Scientist: The target is a HEPN domain-containing protein from the TACK group, possibly just one domain of it: MNSRKSQILLNEAKRDAEIGNFNKAASALYFCVRKELECVLLKLGLKIPRRDDKLANTLKHLGYPEESQKLLRLYELRKKADYSDESVSAIEVNEAVGIVETILEALKNIQSDT

The starting design is a 77-residue minibinder: GPKIDLSEEQLKAMEERVEAIFDAAEKYGIPDEEVVEIVANLLKDVEPEQVFPILLKAMKKGHPKLAAKVLNSMFFN

Here is the predicted structure of the unmutated complex.
Amino acid sequence: MNSRKSQILLNEAKRDAEIGNFNKAASALYFCVRKELECVLLKLGLKIPRRDDKLANTLKHLGYPEESQKLLRLYELRKKADYSDESVSAIEVNEAVGIVETILEALKNIQSDT
Amino acid sequence: GPKIDLSEEQLKAMEERVEAIFDAAEKYGIPDEEVVEIVANLLKDVEPEQVFPILLKAMKKGHPKLAAKVLNSMFFN
């Protein structure tokens, strides 16, 4: 079971995607995964890196190099949503939903193995 | 600097060595900072992809505090 906050963010992102709010959806999807990763690190007694590249490296070091690259992709989509002149597309949100589901499964596996 | 990938036999030996160091340190009351320095130096040239499983296994074997301190010292300072 993912944290309550991560599940709330995931549900909000899916609702925003349904009504065409793709920028909001992309941002919520990123923070869903970031919150869950932070919770996992806290449960392990580990400090939480402030930088996104260090968070992604942590996921790689935990045995999930593909998911680490996918986290960086989510971060790029969040930056596009929040700071660029272009909007995130429906296709990109659909990609991001799949990425989130993959990373959340990896995080569940980390918790069950420790 | 270059990191070393341990073989399967070396990895098992390192896991057992780290567990034994933590067991001895807790039994004899060795200060955590000394234990952390010893284990971090032991693992300093090992690929992070192998350091994390070694220390996560030590967590499962009853050393969650010491293993987390080593990881924090090596990767989250």

Where do they meet?

Colleague: The site includes the target's loop from Gly45 to Pro49, its helical residues Leu44, Thr58, His61 and Leu62, and Asp113 and Thr114 at its C-terminus. The binder faces these with helices 3 and 4 and the loop that follows. All structures and effects on binding here are computed, not measured. Each variant is made from, and compared with, the best design so far, the incumbent.

Scientist: The binder's Asn72, in helix 4, hydrogen-bonds to the backbone of target Gly45 and Lys47 and rests against Leu46 and Lys47. With N72D, does the binder hold on any differently?

Colleague: Yes, it is predicted to lose much of its hold, and no reliable pose emerges. Aspartate has asparagine's shape but cannot donate hydrogen bonds, which the target's backbone probably needs here.

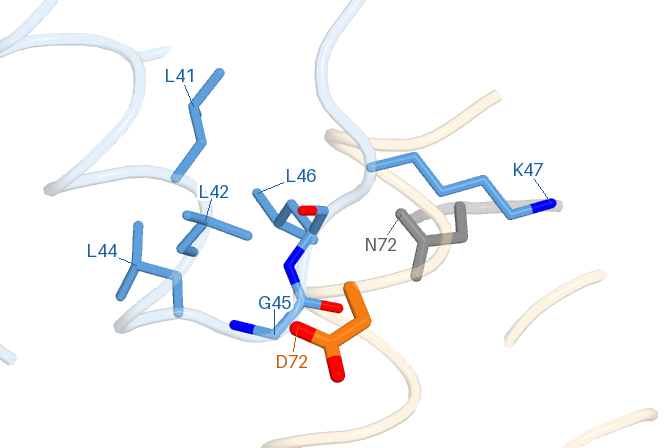
N72D laid onto the earlier pose, with the old side chain gray, the new one orange, and target residues, including Gly45, Leu46 and Lys47, blue. These views use one predicted model apiece and draw its polar contacts as dashes; the text counts only contacts that most of the models share.

Scientist: Would N72V, replacing the same loop-bonding asparagine, disrupt binding?

Colleague: Yes, predicted binding is severely disrupted, and the binder's placement becomes uncertain. Valine's side chain forms no hydrogen bonds, so it likely leaves the target's backbone without a partner.

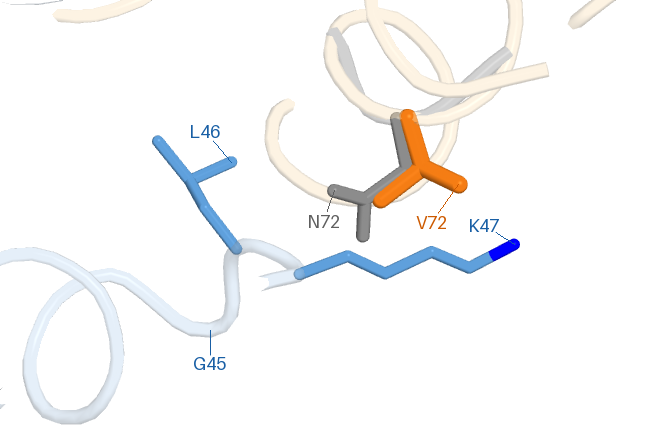
N72V laid onto the earlier pose beside target Gly45, Leu46 and Lys47.

Scientist: Should N72T, again at the asparagine bonded to target Gly45 and Lys47, be considered a downgrade?

Colleague: Yes, a large predicted downgrade, with no dependable pose. Threonine can donate a hydrogen bond, but it is shorter and branched, and probably cannot reproduce the amide's geometry.

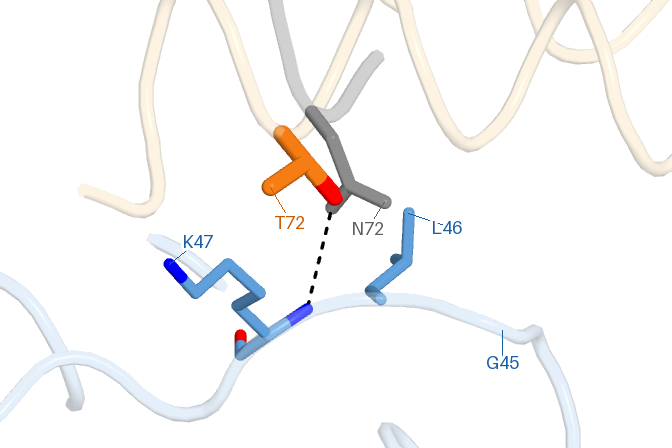
N72T with target Gly45, Leu46 and Lys47.

Scientist: The binder's Leu71, also in helix 4, lies against target Leu46. Assess whether L71N damages binding.

Colleague: It does; modelled binding suffers badly, and the binder has no clear placement. A polar amide is presumably a poor substitute in a hydrophobic contact between leucines.

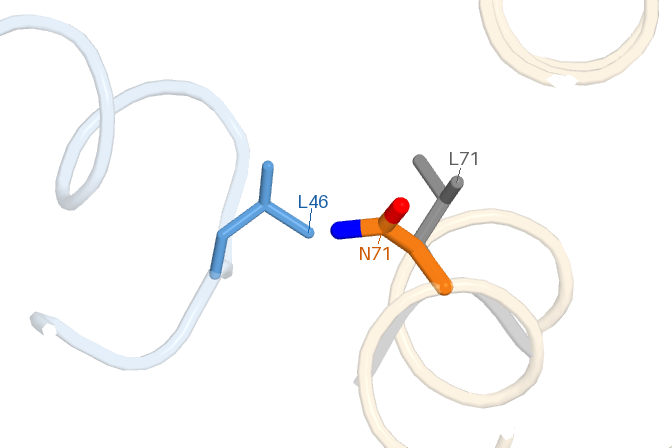
L71N overlaid on the earlier pose near target Leu46.

Scientist: Phe76, in the binder's closing loop, touches target Leu46, Lys47, Pro49 and Thr58. If we swap in F76T, does the hold change?

Colleague: Yes, the predicted hold is far weaker, with no trustworthy pose. Threonine is probably too small to cover the surface that the ring spans.

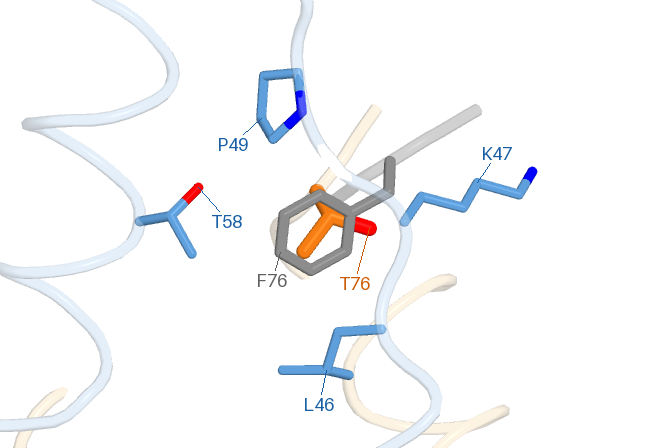
F76T with target Leu46, Lys47, Pro49 and Thr58.

Scientist: Would L71V, at the binder leucine that meets target Leu46, disrupt binding?

Colleague: Yes, heavily in the prediction, which leaves the pose unresolved. Hydrophobicity alone seems insufficient: valine has less reach than leucine and is less comfortable in a helix.

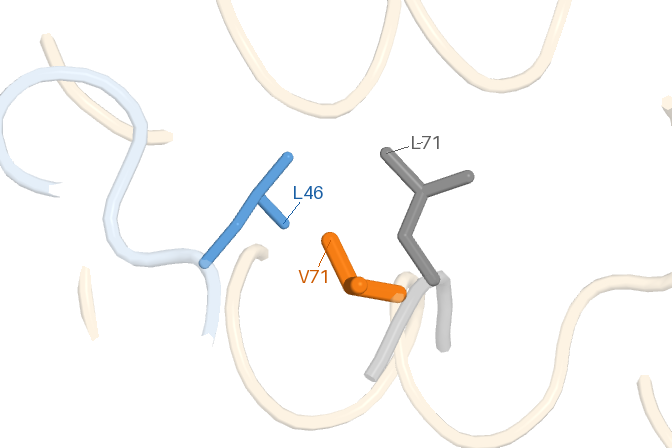
L71V overlaid on the earlier pose near target Leu46.

Scientist: F76L replaces the binder's ring lying across the target loop and Thr58. Is that a downgrade from the incumbent?

Colleague: Yes, a steep computed downgrade, without a convincing pose. Since leucine fails as threonine does, the broad aromatic face may be what matters.

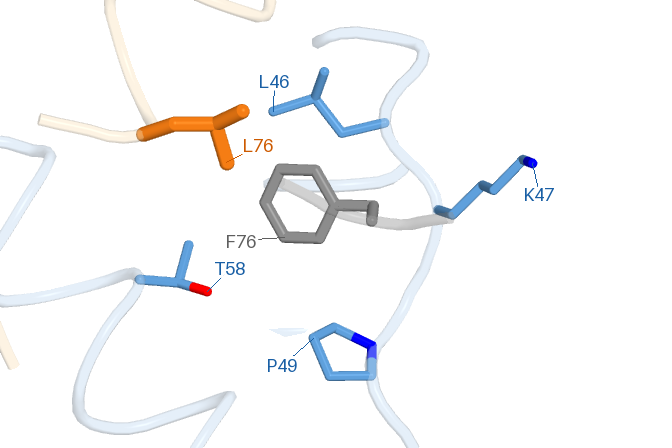
F76L set on the earlier pose among target Leu46, Lys47, Pro49 and Thr58.

Scientist: The binder's Met59, in helix 3, rests on target Leu44. Assess whether M59R damages binding.

Colleague: It doesn't; predicted binding improves. Arg59 keeps the contact with target Leu44 and adds a hydrogen bond to the backbone of target Lys43. Its long stem likely stands in for methionine while its tip supplies a donor. This variant becomes the incumbent, so M59R carries forward.

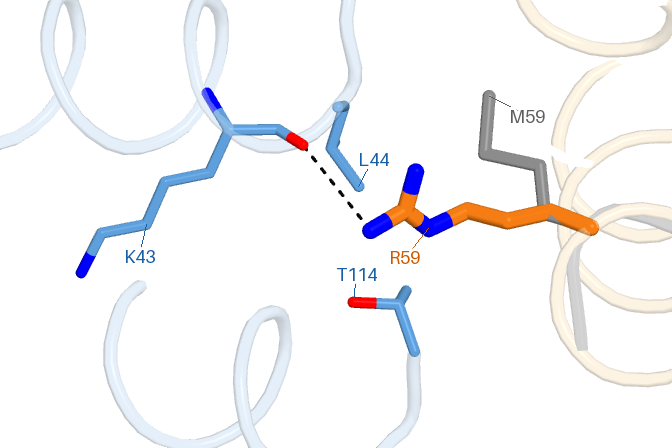
M59R with target Lys43, Leu44 and Thr114.

Scientist: If we put L71Q into that incumbent, replacing the leucine against target Leu46, does it hold on differently?

Colleague: Yes, it is expected to hold far less well, and no pose is credible. Glutamine has length but is polar. Together with asparagine and valine, it suggests that the position needs both reach and a nonpolar tip.

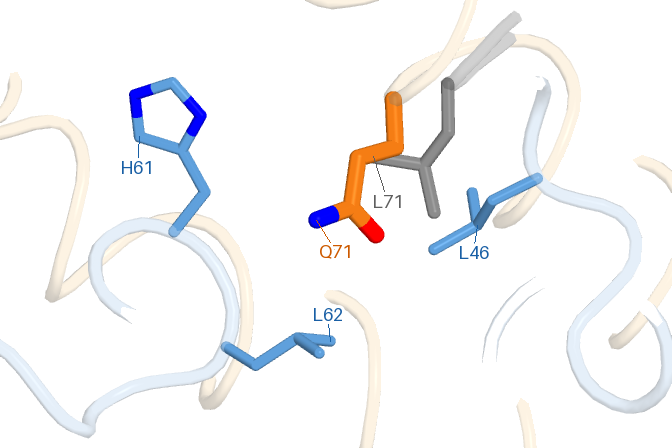
L71Q with target Leu46, His61 and Leu62.

Scientist: The binder's Pro48, early in helix 3, sits against target His61. Would P48S disrupt binding?

Colleague: Yes, predicted binding drops sharply. Ser48 still touches target His61, but binder Glu49 loses the hydrogen bond it makes to that histidine in the incumbent, and binder Leu56 leaves target Leu44. Proline's rigidity may help position the whole helix.

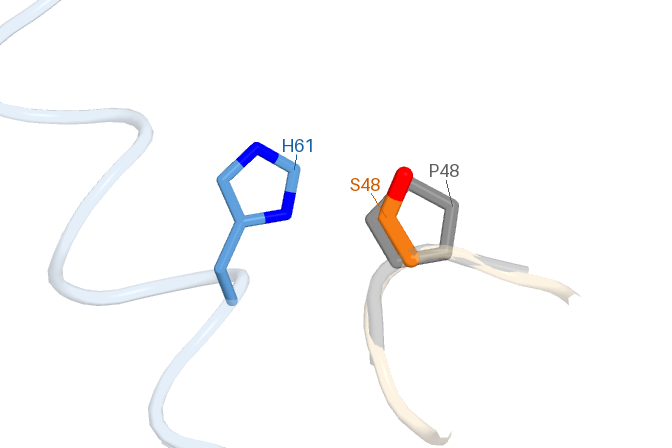
P48S beside target His61.

Scientist: The binder's Phe52, in helix 3, lies on target His61 and Leu62. Should F52Q count as a downgrade?

Colleague: Yes, a major one in the prediction, with no settled pose. Glutamine probably cannot replace the ring's broad packing against the histidine and leucine.

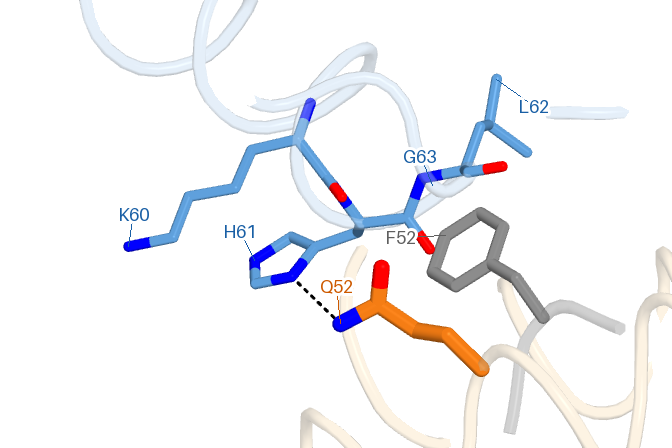
F52Q with target Lys60, His61, Leu62 and Gly63.

Scientist: The binder's Glu49, in helix 3, both touches and hydrogen-bonds to target His61. Assess whether E49K damages binding.

Colleague: It does; computed binding suffers greatly. Lys49 only grazes the histidine. The edit removes a hydrogen-bond acceptor and puts a positive charge near target Lys60, and either could contribute.

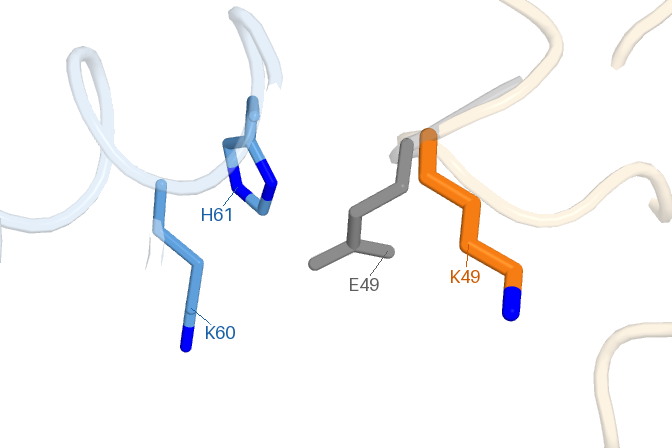
E49K with target Lys60 and His61.

Scientist: The binder's Leu56, in helix 3, contacts target Leu44. Does L56S change its hold?

Colleague: Yes, the modelled hold is much poorer, and the binder cannot be placed reliably. Small, polar serine likely leaves a gap in the hydrophobic packing.

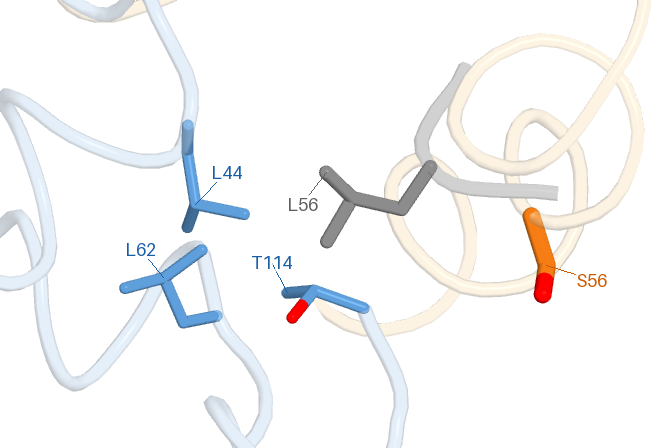
L56S with target Leu44, Leu62 and Thr114.

Scientist: The binder's own Lys60, in helix 3, only brushes target Asp113 in the incumbent. Would K60L disrupt binding?

Colleague: No, predicted binding looks about the same. Leu60 rests against target Thr114 instead, perhaps trading one minor edge contact for another. The incumbent stays, with its lysine.

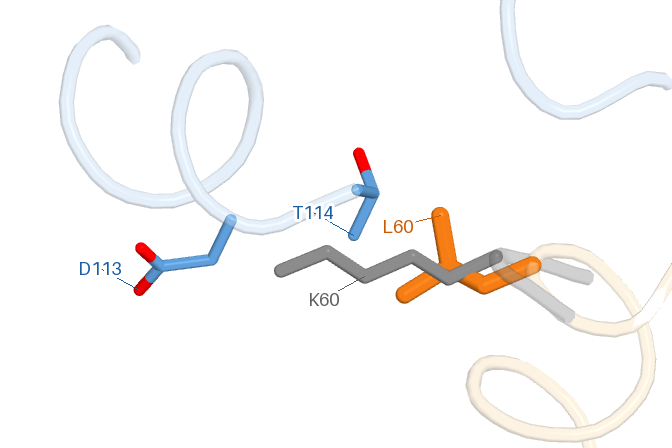
K60L with target Asp113 and Thr114.

Scientist: Is F52S, replacing the binder's ring on target His61 and Leu62, a downgrade?

Colleague: Yes, a large predicted downgrade. Ser52 hydrogen-bonds to the backbone of target His61 and touches Leu62, and binder Phe75 and Phe76 gain contact with the histidine. But that histidine loses its contact with binder Pro48 and its bond to Glu49, while Phe76 leaves target Lys47. The interface seems to rearrange without the ring, and the new contacts apparently do not compensate.

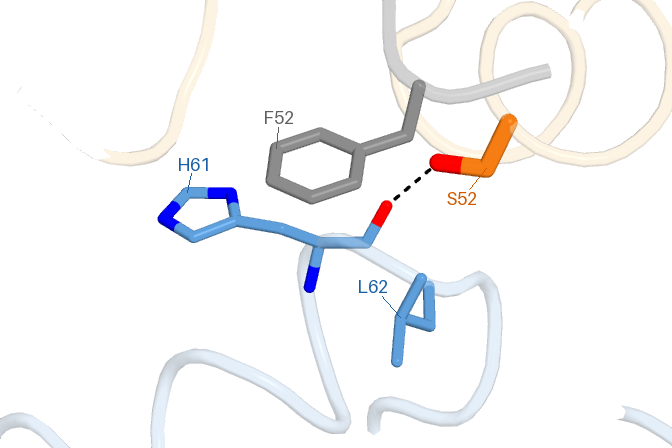
F52S with target His61 and Leu62.

Scientist: The binder's Arg59 bonds to the backbone of target Lys43 and leans on Leu44. Assess whether R59L damages binding.

Colleague: It does; predicted binding falls steeply, with no dependable pose. Leucine cannot make that hydrogen bond, but methionine finds a pose without it, so a long, flexible side chain probably matters too.

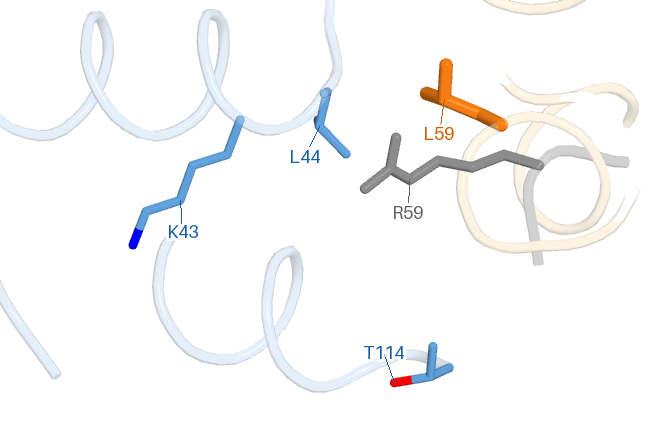
R59L with target Lys43, Leu44 and Thr114.

Scientist: With F52T in place of the ring against target His61 and Leu62, does the binder hold on any differently?

Colleague: Yes, its predicted hold is far worse. Thr52 touches both residues and bonds to the histidine's backbone. Binder Phe75 and Phe76 gain contact with target His61, and Phe76 trades target Lys47 for Leu41. As with serine, the binder's Pro48 contact and Glu49 bond to the histidine disappear, suggesting that the ring's bulk keeps helix 3 seated.

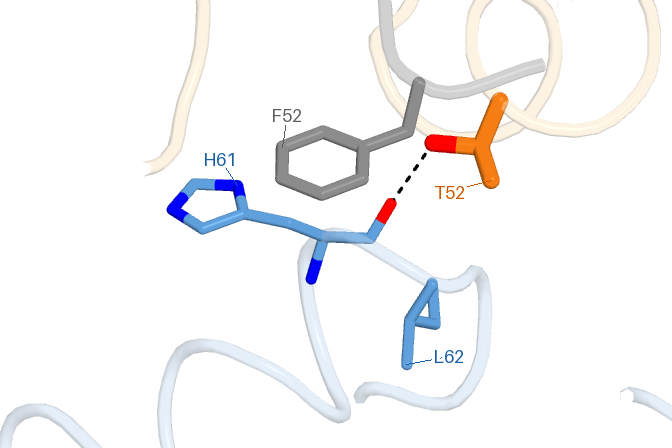
F52T with target His61 and Leu62.

Scientist: The binder's Pro53, within helix 3, makes only glancing contact with target His61. Would P53A disrupt binding?

Colleague: No, it is predicted to enhance binding, and this variant becomes the incumbent. Ala53 has no consistent target contact. Binder Glu49 now touches target Gly63 and gives up its hydrogen bond to His61, while binder Phe75 gains contact with that histidine. These shifts don't clearly explain the gain; removing a proline from inside a helix may relieve strain.

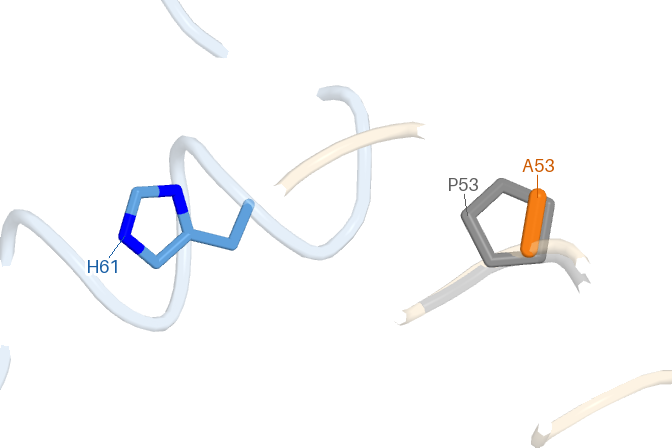
P53A near target His61.

Scientist: Which design is best overall?

Colleague: The one carrying M59R and P53A, which has a confidently modelled interface and is predicted to bind far better than the start: GPKIDLSEEQLKAMEERVEAIFDAAEKYGIPDEEVVEIVANLLKDVEPEQVFAILLKARKKGHPKLAAKVLNSMFFN

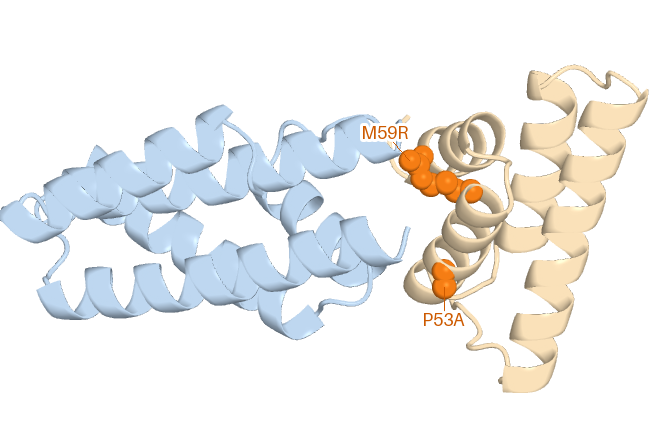
The whole final complex, with the target pale blue, the binder pale orange, and the side chains changed by M59R and P53A as orange spheres.

Scientist: So what does this target want from a binder?

Colleague: Along the target's loop from Gly45 to Pro49, the predictions favor an amide at binder position 72 to bond with the backbone, leucine at 71 and an aromatic ring at 76. Around target His61 and Leu62, they favor binder Phe52, a rigid Pro48 and glutamate over lysine at 49, although the glutamate's hydrogen bond appears dispensable. Near target Lys43 and Leu44, they favor a hydrophobic Leu56 on the binder and a long donor, arginine, at 59. Binder position 53 does better with alanine than proline, while 60 accepts lysine or leucine.

The predictions argue against shrinking the binder's hydrophobic side chains at 52, 56, 71 and 76 or making them polar, against leucine at 59, and against replacing Asn72 even with a residue of similar size.